Side-chain substitutions in a minibinder against a Virgibacillus TATA-box binding protein

Our target is a TATA-box binding protein from Virgibacillus, or possibly one domain of it. The site spans strands and loops, with hydrophobic patches set among polar and charged side chains.

Here is the target sequence: MFKKVALISILLFFITTETIAKQGYEDELTDIANTVLENNLTITSWQTTIKQKIDRKKIDDLILDLNNRYLVTRKETEKSLNYSFESTHKSSEINEQYNVVIPKDNMYSLEFIAVIKGTNWSHETQEKYVRKLKKISDRYFNQTSKKFACLTTSNDGIIKGDYFLKDLTKKLHIQHVHTQYDNMVNSVHKKILYGYTPLWSEKIVVKNTPMNVQVAVKQHEDGTQTYMIGTPILINEY

And here is our starting 76-residue minibinder: MSEKFIQFLDAVYEFQEEKSGLPDYLTKEENIIKYLNTGKQFLFVNVSFLSRILGFTPEEPQEVFEKAIEYVKENE

Co-folded model of the target and the binder:
Amino acid sequence: MFKKVALISILLFFITTETIAKQGYEDELTDIANTVLENNLTITSWQTTIKQKIDRKKIDDLILDLNNRYLVTRKETEKSLNYSFESTHKSSEINEQYNVVIPKDNMYSLEFIAVIKGTNWSHETQEKYVRKLKKISDRYFNQTSKKFACLTTSNDGIIKGDYFLKDLTKKLHIQHVHTQYDNMVNSVHKKILYGYTPLWSEKIVVKNTPMNVQVAVKQHEDGTQTYMIGTPILINEY
Amino acid sequence: MSEKFIQFLDAVYEFQEEKSGLPDYLTKEENIIKYLNTGKQFLFVNVSFLSRILGFTPEEPQEVFEKAIEYVKENE
Repeated sequence: MFKKVALISILLFFITTETIAKQGYEDELTDIANTVLENNLTITSWQTTIKQKIDRKKIDDLILDLNNRYLVTRKETEKSLNYSFESTHKSSEINEQYNVVIPKDNMYSLEFIAVIKGTNWSHETQEKYVRKLKKISDRYFNQTSKKFACLTTSNDGIIKGDYFLKDLTKKLHIQHVHTQYDNMVNSVHKKILYGYTPLWSEKIVVKNTPMNVQVAVKQHEDGTQTYMIGTPILINEY
Repeated sequence: MSEKFIQFLDAVYEFQEEKSGLPDYLTKEENIIKYLNTGKQFLFVNVSFLSRILGFTPEEPQEVFEKAIEYVKENE
């Protein structure tokens, strides 16, 4: 009786382990970068930002951990004390920045922000990025965190802008696509595209409309274009 | 402030709350200013997007964008 039960439990364990392993997930920034590179575009910058509210009880351990590894800068505002931690190695392919925002009123939680950024994307960059993102996420964040990614790319005048946006929409399975032209005086952007891809779990919902991808297109006088692609939206909070 | 611009500021607040969670130690106005100021290079993108969500006519985003620039400058 016990041997049969143990055998069944072992089989159930293998089934569940295999199912979990098959649910591997591709990162949003990796998906964007692969599409950009498949279109022979140049990536000039990329950034992922992860932010979360954290318990004040974690402040001392968090600051000690970061202060041992990074260059710290302290800034005080009327309502908060802000610590910034940056890598001392400026030639690193991937740069890390952390911000700890400590409200002066102790009834409020801390805000913790991690920023991972670079100016180049290769197969090697992707592997390092995925490992670093996982390490940072496991070390500092949980499921309540919010993640944002942004990638800037440009054409060299060979690829037509409409072709790239169509290919991006197709490869990312972007639904509910909306395109707006910028008609504002002195604006540097030509058009904005936004929509929703079911490939990614993160999204925002505004007035019952889901969204998790935005593209801004900047037109230059020499005919080249700059594309800024973000998820869930284009933002630069840090 | 016009009613359209007030609607826009309210939409900015709700959008930021939905998107990223707000610093609860800041007031609503302080959060709006922080968002508009830190997102300057994407300000017109956000004006255009939120204007569409709010159902503004195609001409209204220009007025809102100009006022948003002024609002950020006045509260820097």

Every structure and binding effect here comes from computation rather than experiment. Each trial alters the best binder so far, which we call the baseline.

We begin with tyrosine in place of Leu26, which grazes target Lys79, and threonine in place of Val45, which rests against target Ile192. The pair is predicted to be harmful. No reliable binding arrangement emerges, so we have no contacts to explain why.

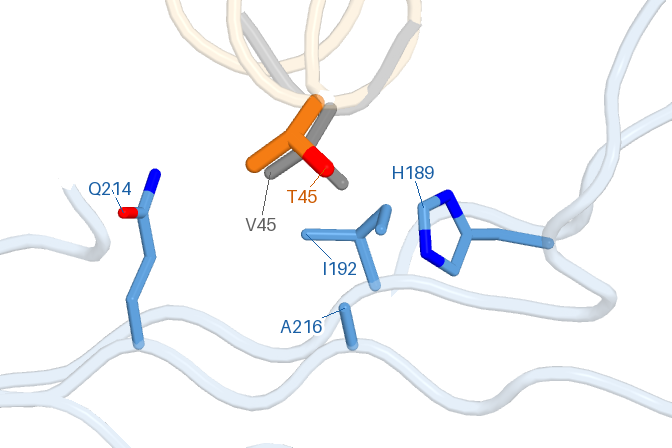
Threonine in place of Val45 near target Ile192 and Gln214, with the old side chain gray, the new one orange and target residues blue. In every panel, a dashed line is a polar contact in that particular model; the text counts only contacts that most of the models share.

Next comes histidine in place of Lys19, in the first helix. The lysine touches target Phe148, Ile204, Ile233 and Ile235 and forms a salt bridge with Glu237. Predicted affinity is higher, and His19 enters the baseline. It keeps only the Ile204 contact, but binder Ser20 and Gly21 gain backbone hydrogen bonds to target Lys51, and Ser20 also bonds to Glu237. The benefit may come through these neighbours.

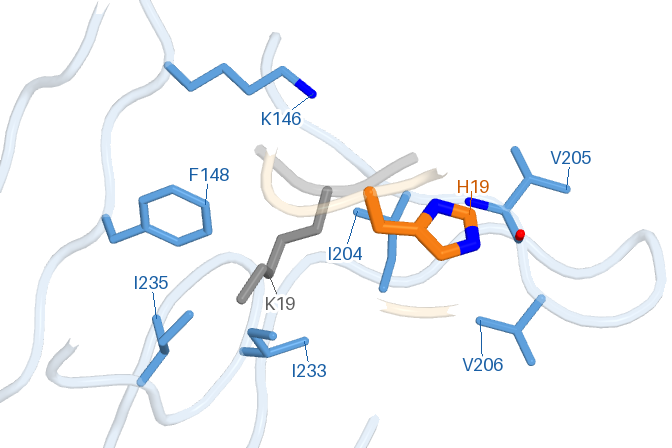
Histidine in place of Lys19, near target Phe148, Ile204 and Ile233.

In the third helix we try leucine in place of Val45, now against target Leu234, and tyrosine in place of Phe49, which meets target Tyr194, Val206 and Met211. This is a predicted loss. Leu45 reaches target Ile192 and Gln214, while Tyr49 keeps the ring's partners and hydrogen-bonds to the backbone of target Thr209. Either larger side chain might crowd the fit.

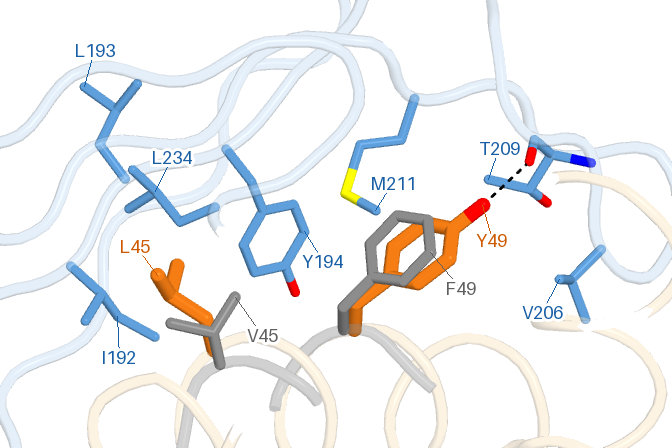
Tyrosine in place of Phe49 and leucine in place of Val45 near target Ile192 and Tyr194, with the old binder overlaid on the new pose.

Now consider tryptophan in place of Gln62, in the fourth helix. The glutamine touches target Met184 and Val185 and hydrogen-bonds to the latter's backbone. Predicted affinity is much lower. Tryptophan retains only Met184, suggesting that bulk cannot replace the amide's hold on this loop.

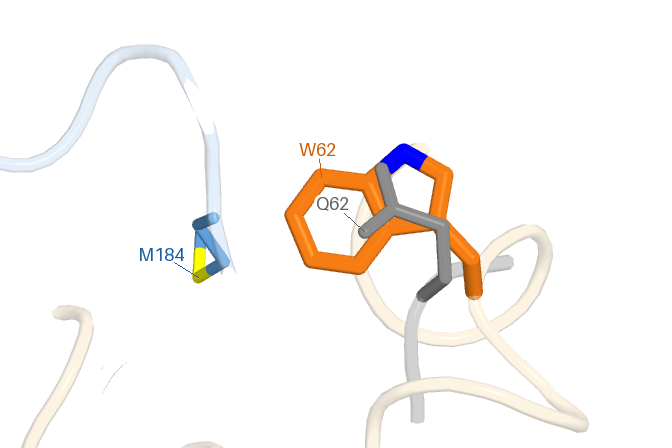
Tryptophan in place of Gln62 beside target Met184, with the old binder overlaid on the new pose.

One position back, we put lysine in place of Pro61, which also touches target Met184. The substitution is predicted to be harmless, with no clear gain, so the baseline stands. Lysine keeps Met184 and adds a salt bridge to target Asp182, perhaps offset by the lost bridge between binder Asp24 and target Lys53.

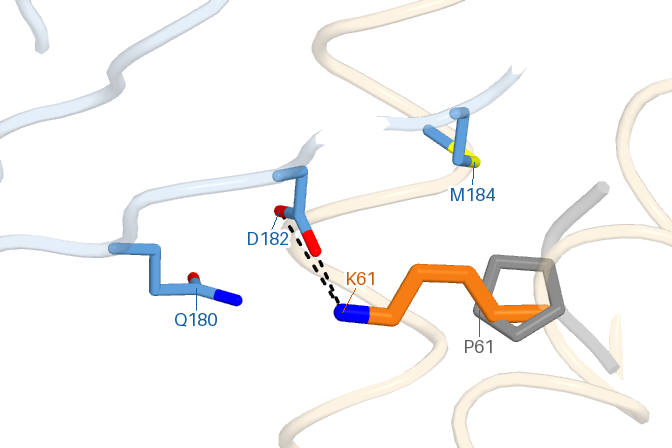
Lysine in place of Pro61, near target Asp182 and Met184.

The next trial puts lysine in place of Pro23, a loop residue brushing target Glu111, and leucine in place of Phe49, against target Tyr194, Val206 and Met211. We get a large predicted loss and no dependable pose. A looser loop or the missing ring could be responsible.

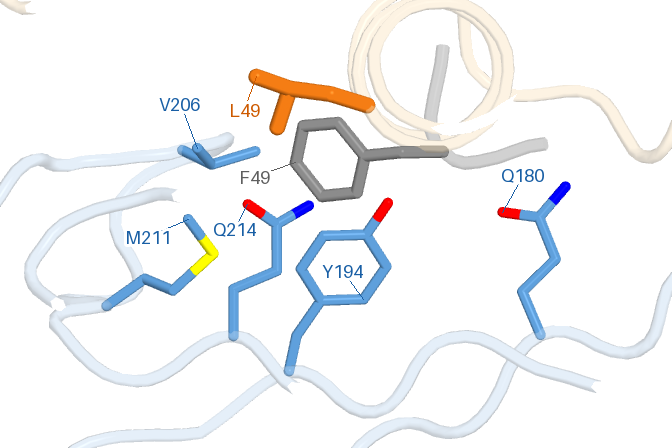
Leucine in place of Phe49, near target Tyr194, Val206 and Met211.

What about glutamate in place of Asp24? This loop aspartate pairs with target Lys53 and touches Tyr108. Predicted affinity is lower. Both contacts survive, but binder Ser20 and Gly21 lose hydrogen bonds, so the extra length may nudge the neighbouring chain out of position.

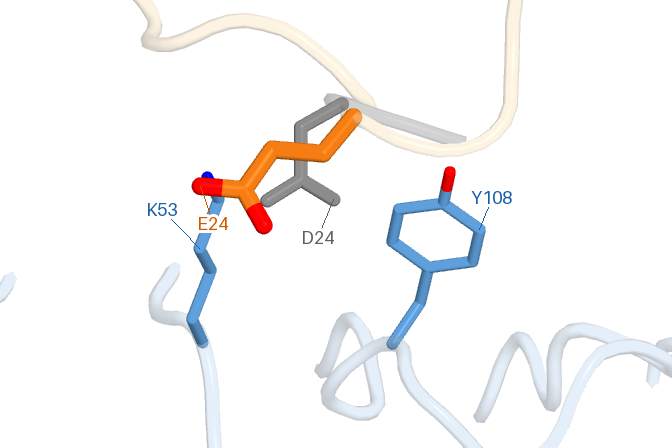
Glutamate in place of Asp24, beside target Lys53 and Tyr108.

In the same loop, we try tyrosine in place of Pro23, which scarcely reaches target Glu111. It is predicted to be very harmful. Tyrosine finds target Val101, but the binder shifts, and its Asp24 leaves target Tyr108. Proline restricts backbone motion, so its value probably lies in shaping the loop.

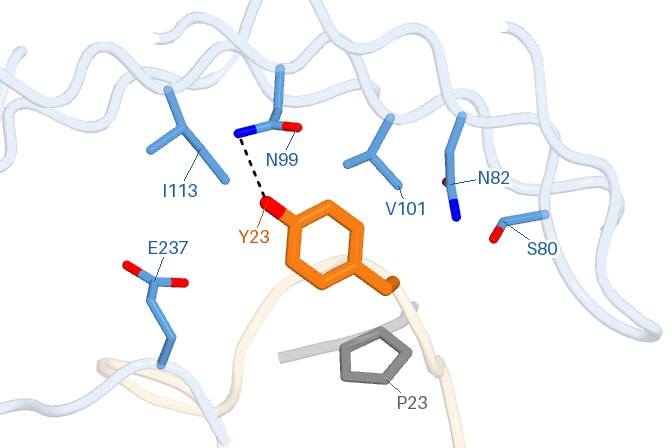
Tyrosine in place of Pro23 near target Val101, with the old binder overlaid on the new pose.

Now we combine tyrosine in place of Phe42 with aspartate in place of Arg52. Phe42, in a loop, lies against target Met228, Leu234, Ile235 and Asn236. Arg52, in the third helix, hydrogen-bonds to target His178 and Tyr194 and leans on His178 and Gln180. The result is a predicted loss. Tyr42 keeps the same partners, and Asp52 keeps the hydrogen bonds but stops packing against His178. That may matter, though we cannot separate the two substitutions.

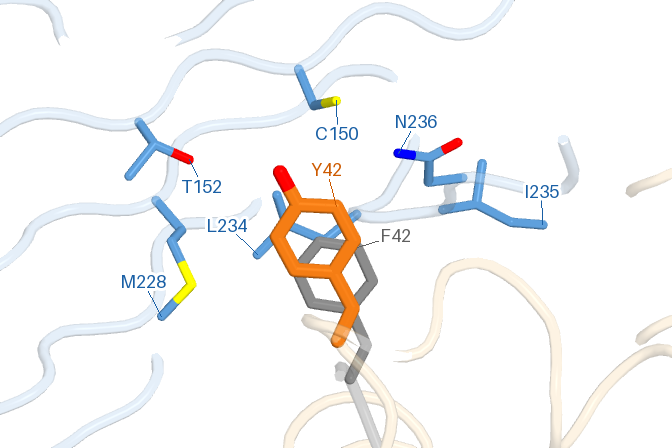
Tyrosine in place of Phe42, near target Met228, Leu234 and Ile235.

Back in the first helix, we put asparagine in place of His19, which touches target Ile204, and phenylalanine in place of Ser20, which touches target Phe148 and bonds to Lys51 and Glu237. Together they lower predicted affinity. Asn19 adds a bond to the backbone of target Val205, and Phe20 meets Phe148, Ile204 and Ile233. Losing the serine's hydrogen bonds may outweigh these additions.

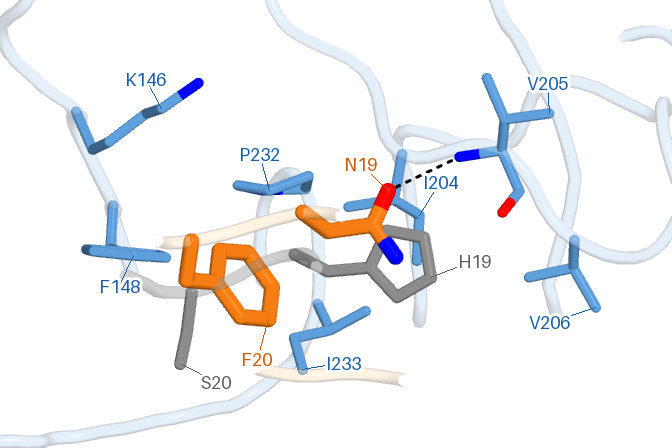
Asparagine in place of His19 and phenylalanine in place of Ser20, near target Phe148, Ile204 and Val205.

Take alanine in place of Arg52, whose target partners are His178, Gln180 and Tyr194. This is predicted to be harmful. Alanine only just reaches Gln180, which suggests that arginine's length and hydrogen bonding are useful here.

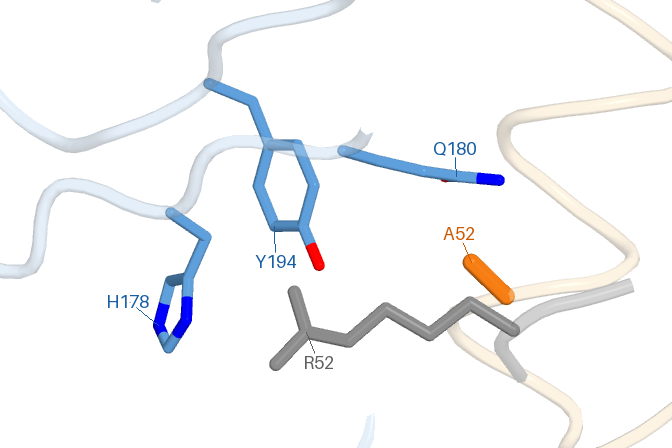
Alanine in place of Arg52, near target His178, Gln180 and Tyr194.

We then try methionine in place of Lys34, a second-helix residue hydrogen-bonded to target Tyr238, with tyrosine in place of Phe42, on the target patch around Leu234. Predicted affinity falls. Met34 makes no lasting contact, and Tyr42 keeps target Met228 and Leu234 but loses Ile235 and Asn236. Either the missing bond or the reduced packing could account for it.

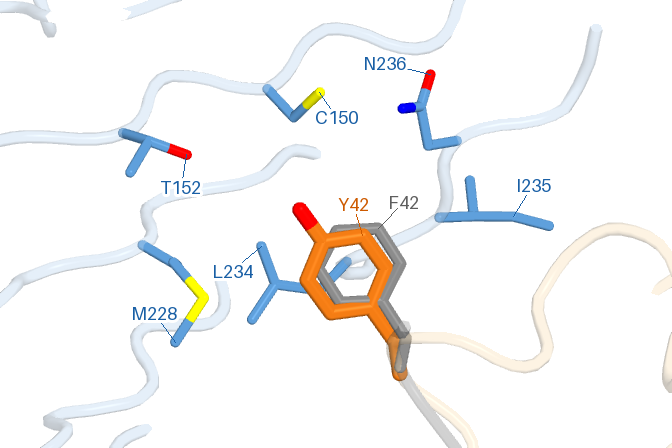
Tyrosine in place of Phe42, with target Met228, Leu234, Ile235 and Asn236.

Next is alanine in place of Phe49, the ring against target Tyr194, Val206 and Met211. The predicted loss is large. Alanine touches only Tyr194, probably leaving this hydrophobic patch poorly filled.

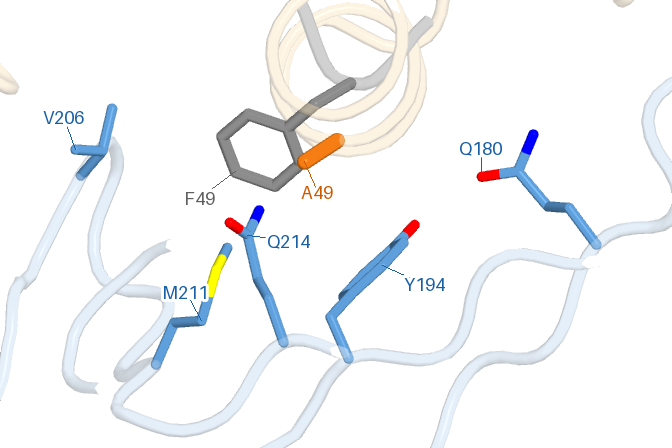
Alanine in place of Phe49, near target Tyr194, Val206 and Met211.

Now we put aspartate in place of Phe44, a third-helix residue touching target His189, Ile192, Ala216 and Met228, and lysine in place of Pro61, beside target Met184. The pair is predicted to be helpful, and both join the baseline. Asp44 hydrogen-bonds to target Ser187 and His189 and to the backbone of Val188 and His189, while Lys61 bridges to target Asp182. Since the lysine alone changes little, the gain seems to need the aspartate, whose carboxylate suits a loop offering hydrogen-bond donors.

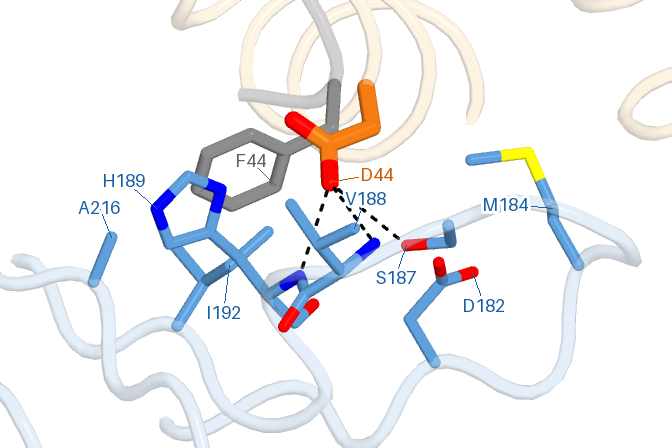
Aspartate in place of Phe44, near target Ser187, Val188 and His189.

From there we try isoleucine in place of Ser20, now bonded only to target Glu237, and asparagine in place of Gly39, which skims target Asn236 from the second helix. This is a predicted gain, and both are kept. Ile20 nestles against target Phe148, Ile233 and Ile235, with a backbone bond to Lys51. Asn39 touches target Ile235 and Asn236 and bonds to the latter's backbone. Either may help by covering more of this surface.

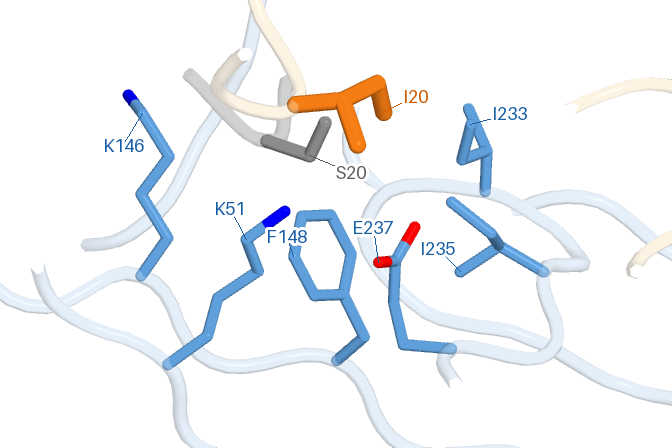
Isoleucine in place of Ser20, near target Lys51, Phe148, Ile233 and Ile235.

That gives our best design, carrying His19, Ile20, Asn39, Asp44 and Lys61, with predicted affinity far above the start: MSEKFIQFLDAVYEFQEEHIGLPDYLTKEENIIKYLNTNKQFLDVNVSFLSRILGFTPEEKQEVFEKAIEYVKENE

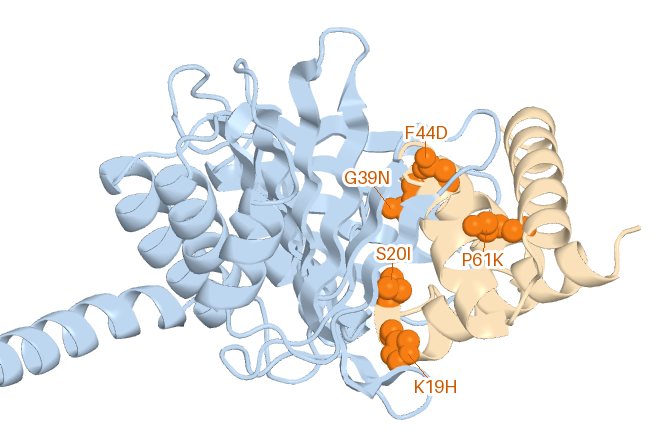
The final complex, with the target pale blue, the binder pale orange and side chains that differ from the start as orange spheres.

So what does this target want? On its hydrophobic patches, the predictions favor phenylalanine at binder position 49 and, less certainly, at 42. Along the target stretch from Asp182 to His189, they favor polar partners: glutamine at 62, and aspartate at 44 together with lysine at 61. They also favor a long hydrogen-bonding arginine at 52, histidine at 19, and isoleucine at 20 paired with asparagine at 39.

They favor keeping the binder's Pro23 and the short acid at 24, and they disfavor trimming 49 or 52 to alanine or putting a bulky ring at 23 or 62. A new contact does not guarantee a predicted gain, so judge each substitution by what it does across the whole interface.